The target is a TraB/GumN family protein from Crocinitomicaceae.

Target sequence: MKFFLALFTSLFLITQFGIAQETPSNSLLWEITGKKVKSPSYIFGTMHLIPNDDFLFPETLQEKVKTSDILVMEIGGLSEQLQAMQLMMLDSGTMFDYFSEEQLDSIFTYTKENLGFEEEQMRMAFGKMKPFVLVQLFTKDAFGANPQSYEMSLEKIAKTNDVEILGLETVEEQMSFIDNLSDKDQVNMIMEALRAEDNGAEEMTKLVDIYLSQDINKIYEFAVTSDMSSPEFEEDFLNKRNQNWIAPIQKIIKKKTAFIAVGAAHLGGPQGVIELLKAEGYILTPVKL

Starting minibinder: MKAKALLTFFFPYALLFSKVIDAIVDPINQGDEETLKMLFEDTDAVLDFFEKTVKKVEDEIDE

All the structures and binding effects described here were predicted by computer, and none was measured.

## Candidate 1: F9M and F17W

We scored F9M and F17W against the starting design, and the predicted verdict was neutral. In the binder's first helix, M9 kept the backbone hydrogen bond to target H48 while trading target I219 and A265 for A223. In the second helix, W17 still met target M88 and Q136 but lost M85 and V133. Neither phenylalanine appeared indispensable, and the starting sequence remained the working design.

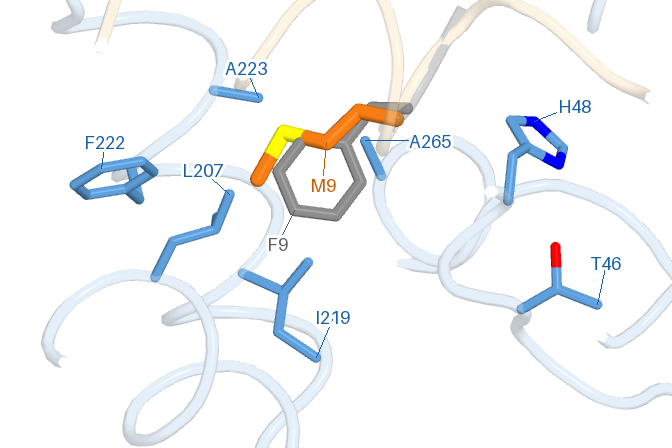
F9M near target H48, I219, F222, A223 and A265, with the old side chain in gray, the new one in orange and target residues in blue. Each close-up shows one of several predicted models, with close polar atoms joined by dashes; the description keeps to bonds found in a majority of the models.

## Candidate 2: I21F and V54L

Compared with the working design, I21F with V54L was computed to be strongly negative for binding. F21, in helix 2, kept target F126, V133 and Q136 and added L137. L54, in helix 4, still lay against target L78 and L82. These contacts do not explain the drop. Both side chains grew, so crowding at either site is one possibility. We discarded the pair.

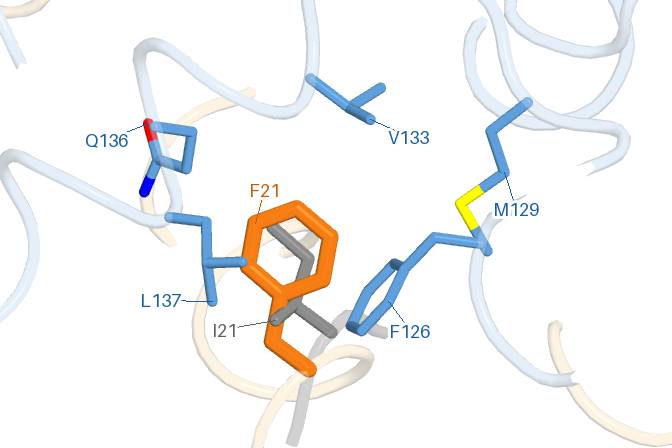
I21F beside target F126, V133, Q136 and L137.

## Candidate 3: K4L and N29E

Our calculations indicated that K4L and N29E together were neutral toward complex formation. Leucine in helix 1 gave up the lysine's salt bridge to target E203 but reached the hydrophobic F143 and L207, which may have compensated. At the end of helix 2, E29 settled against target F117, which the asparagine had only grazed. Neither mutation was kept.

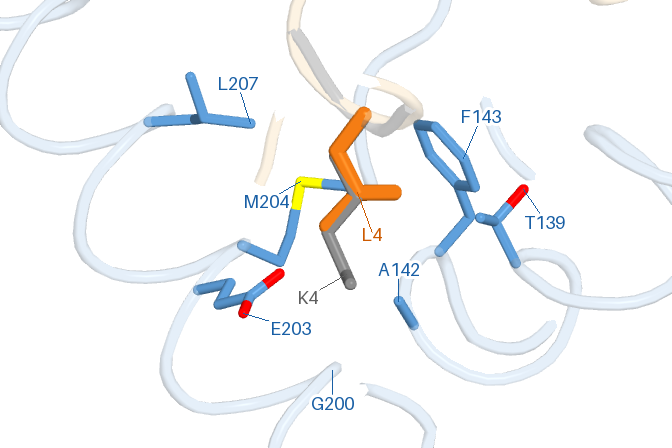
K4L among target T139, F143, E203, M204 and L207.

## Candidate 4: Y13W and D42G

Here's what Y13W and D42G did to this binder: they lowered its predicted affinity. Y13, in the loop between the first two helices, had nestled among target I75, Q81, A84, M85 and M175 and hydrogen-bonded to Q174. Tryptophan lost I75, M85 and Q174 and shifted toward M88, F132 and I178, suggesting that the larger ring fitted differently. G42 lost only a faint contact with target K128, though glycine could also have loosened its loop. Both were dropped.

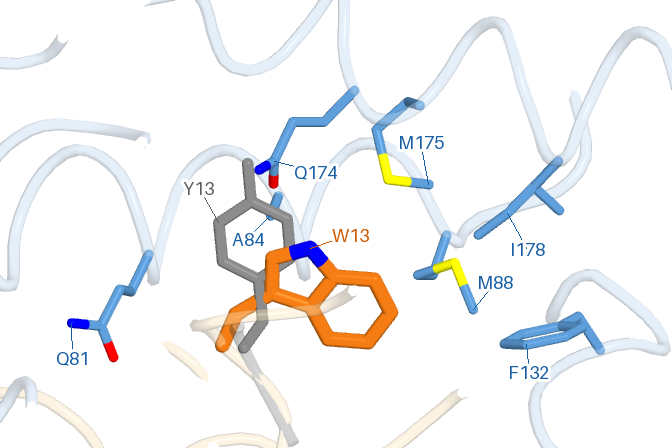
Y13W surrounded by target Q81, A84, M88, F132, Q174, M175 and I178.

## Candidate 5: L39F and E58Y

Scoring L39F and E58Y returned a predicted gain. In helix 4, E58 had touched only target L78. Tyrosine added Q81, M152 and E155, with a hydrogen bond to the last. Its ring can cover nonpolar surface while its hydroxyl pairs with an acid that glutamate would tend to repel. In helix 3, F39 rested on target A125, where leucine had made only fleeting contacts nearby. Either mutation could have helped, and both entered the working design.

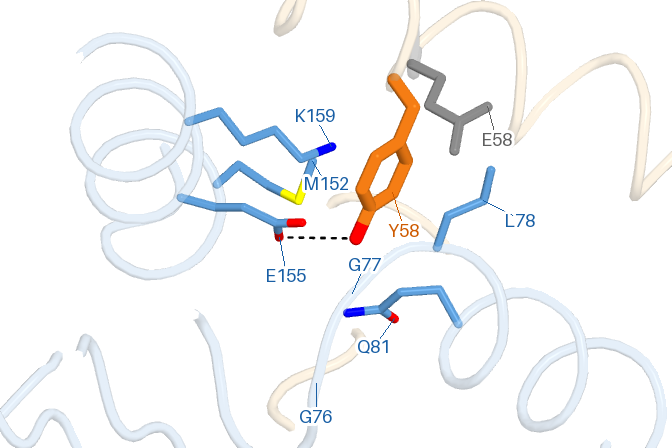
E58Y next to target L78, Q81, M152 and E155.

## Candidate 6: A3G and K4E

Against the new working design, A3G with K4E came out flat for computed binding. In helix 1, G3 lost the alanine's contact with target M189. E4 lost the salt bridge to target E203 but stayed against T139, A142 and M204. With both leucine and glutamate tolerated, position 4 did not seem to need a positive charge. We kept A3 and K4.

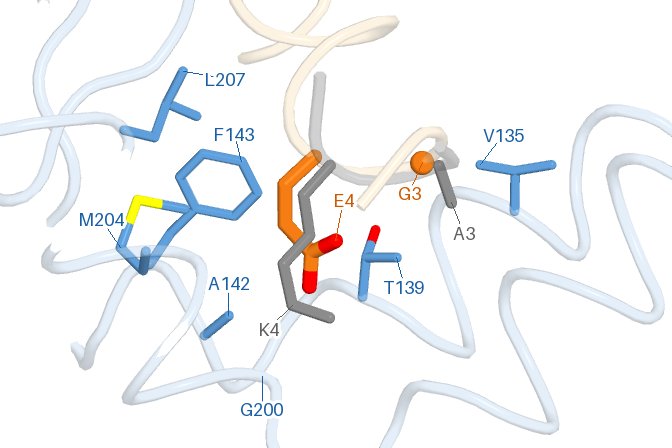
K4E and A3G near target V135, T139, A142, F143 and M204.

## Candidate 7: T8S and K55E

The calculations suggested that T8S and K55E neither favored nor disfavored the complex. Serine in helix 1, lacking threonine's methyl group, lost target F143 but retained M47 and the backbone-to-backbone hydrogen bond with H48. Such a bond needs no particular side chain, which may explain the tolerance. In helix 4, E55 let go of target L78. The working design stayed as it was.

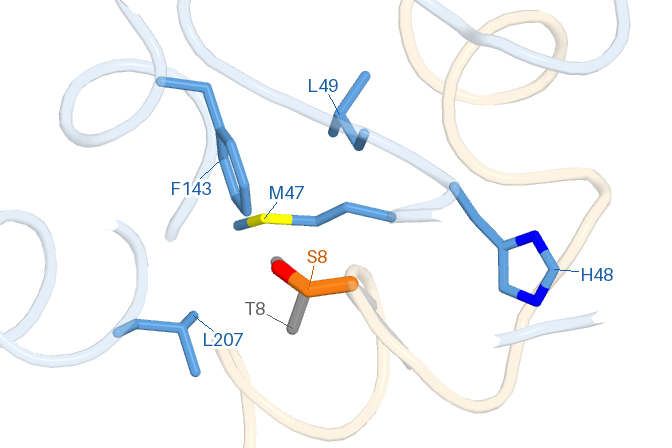
T8S alongside target M47, H48 and F143.

## Candidate 8: F17L and E63S

As for F17L and E63S, they raised the modelled affinity. L17 kept target M85 and Q136 while losing M88 and V133. Along the same helix, binder L16 and V20 gained target M85, and binder I21 gained L137. Leucine may have let the helix settle better, although the earlier tolerance of tryptophan argues against a simple size rule. At the C-terminus, S63 removed a negative charge and only brushed target K156. Their effects could not be separated, and both joined the working design.

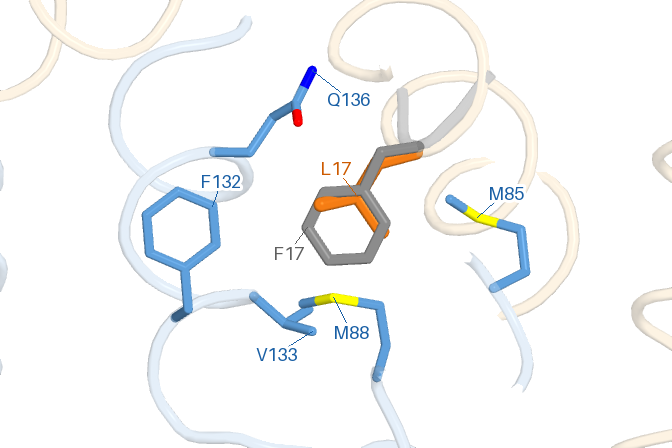
F17L facing target M85, M88, V133 and Q136.

## Candidate 9: Y13F and F39M

We scored Y13F and F39M, and the prediction was a loss. F13 kept most of the tyrosine's neighbors, exchanging target M175 for V171. M39 had no lasting contact in place of the phenylalanine's with target A125. Both replacements for Y13 had now appeared in weaker candidates, hinting that tyrosine fitted best. Its hydrogen bond to target Q174 was already absent from the working design, however, and F39M could equally have been responsible. Neither was retained.

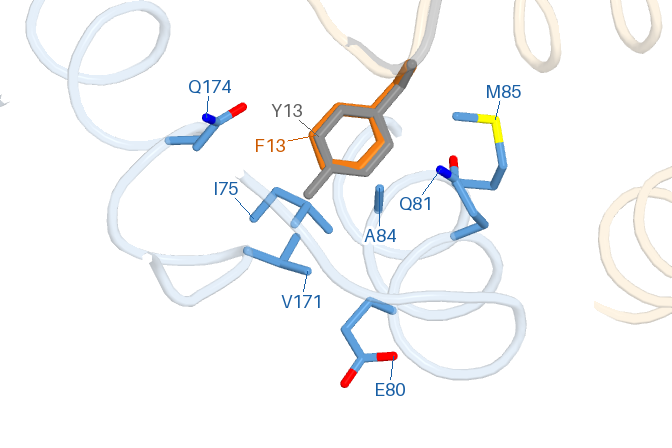
Y13F among target I75, Q81, A84, M85 and V171.

## Candidate 10: A14S and S18Y

Computed binding for A14S with S18Y was level with the working design. At the start of helix 2, S14 stayed against target L49 but lost the backbone hydrogen bond to Q136. Y18 replaced the serine's hydrogen bond to target K140 with one to the G144 backbone, and lay across Q136, K140 and P147. The gains and losses may have canceled, and we left both mutations behind.

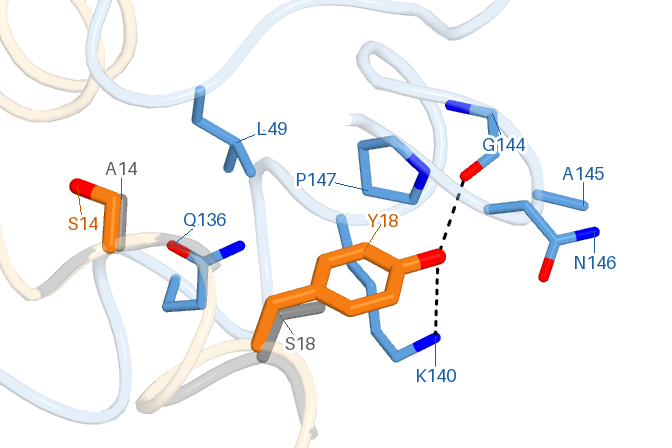
S18Y and A14S near target L49, Q136, K140, G144 and P147.

## Candidate 11: F9P and I24R

Our calculations indicated that F9P and I24R strongly disfavored complex formation. P9 lost the backbone hydrogen bond to target H48 and the contacts with I219 and A265. Proline has no amide hydrogen and distorts helices, whereas the tolerated methionine had preserved that bond. In helix 2, R24 hydrogen-bonded to the backbone of target A125 but brought a charge up against the nonpolar F126 and M129. Either could have been costly, and both were rejected.

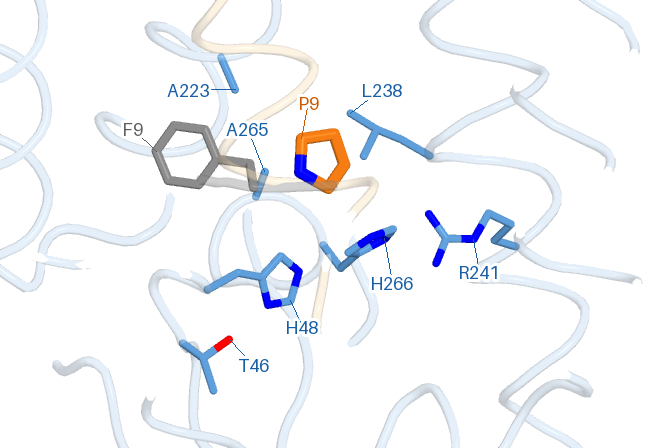
F9P near target H48, L238, R241, A265 and H266.

## Candidate 12: F40Y and E60Y

Here's what F40Y and E60Y did: they left predicted affinity about unchanged. In helix 3, Y40 kept target M124 and made a backbone hydrogen bond to K128. In helix 4, where E60 had no stable partner, tyrosine leaned on target K156 and bonded to it through the backbone. Neither bond used the new hydroxyls, and these extra contacts brought no evident benefit. The pair was not adopted.

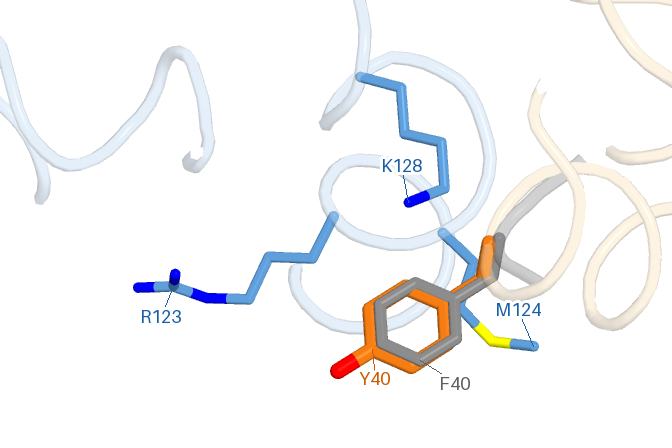
F40Y beside target R123, M124 and K128.

## Candidate 13: L6K and V46M

Scored together, L6K and V46M earned a neutral prediction. In helix 1, K6 retained target M189 but lost the aromatic F132 and F177. In helix 4, M46 reached target M129 as well as M89. The longer methionine may have offset the lost hydrophobic contacts, or position 6 may simply have been forgiving. We kept L6 and V46.

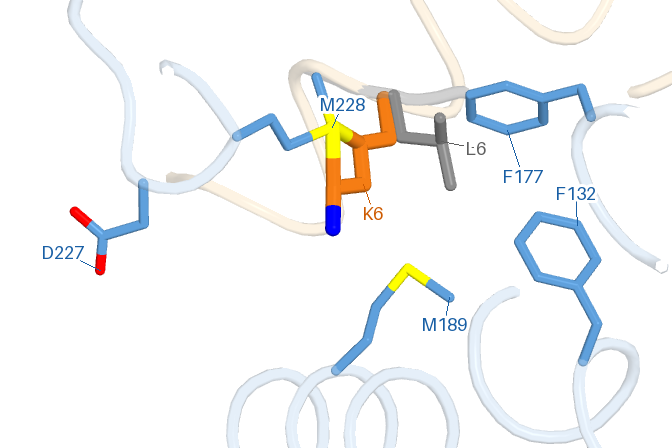
L6K near target F132, F177 and M189.

## Candidate 14: V25I and F50K

Relative to the working design, V25I with F50K was computed to be negative for binding. In helix 2, I25 was a conservative change that added target F126 to F117. In helix 4, F50 had sat among target M85, M89 and M129. Lysine lost M129 and hydrogen-bonded to the M85 backbone. Putting a charge among these methionines seemed the likelier cause, though it was not tested alone. Both mutations were dropped.

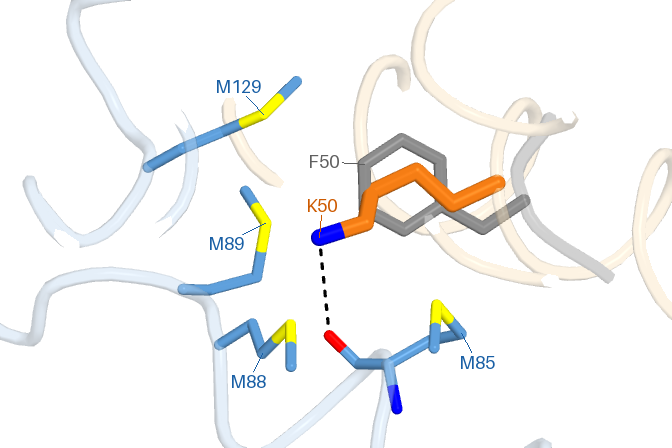
F50K among target M85, M88, M89 and M129.

## Candidate 15: I24V and I61E

By our calculations, I24V and I61E were neutral toward complex formation. V24 preserved the contacts with target A125, F126 and M129, so a smaller hydrophobic residue apparently sufficed where arginine had been part of a steep decline. In helix 4, E61 kept target M152 and the backbone hydrogen bond to K156, but no longer rested against that lysine. The working design did not change.

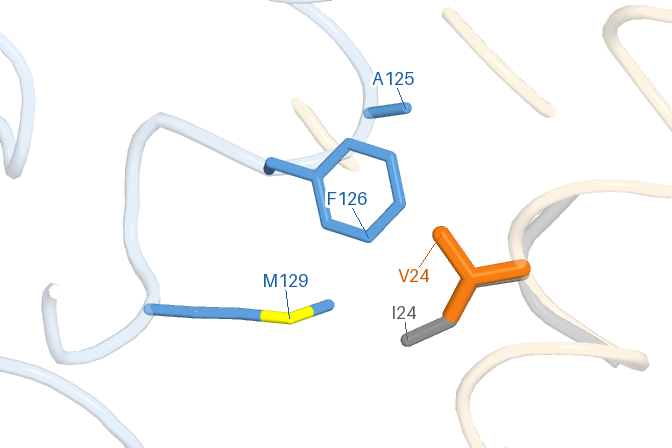
I24V against target A125, F126 and M129.

## What this target wants

The best design was candidate 8, carrying F17L, L39F, E58Y and E63S. It ranked above the start, and its interface was predicted with confidence.

Final sequence: MKAKALLTFFFPYALLLSKVIDAIVDPINQGDEETLKMFFEDTDAVLDFFEKTVKKVYDEIDS

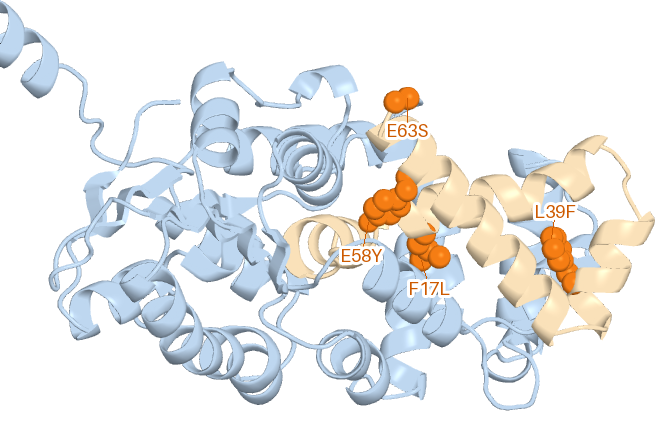
The whole final complex, with the target in pale blue, the binder in pale orange and side chains that differ from the start as orange spheres.

The predictions favor a broadly hydrophobic binder with a few well-placed polar bonds. Binder positions 8 and 9 should preserve their backbone hydrogen bonds to target H48, with phenylalanine or methionine at 9. Tyrosine is preferred at 13, near target I75 and M85. Helix 2 is best served by aliphatic side chains: leucine at 17, isoleucine at 21, and isoleucine or valine at 24, facing target F126 and M129. Aromatic residues suit position 39 against target A125, position 50 among the target's methionines, and position 58, where tyrosine also bonds to target E155.

The models argue against proline at 9, positive charges at 24 or 50, other aromatics at 13, and enlarging 21 and 54 together. Positions 3, 4, 55, 60 and 61 look more permissive. Because every mutation was tried with a partner, each single-position preference remains an inference.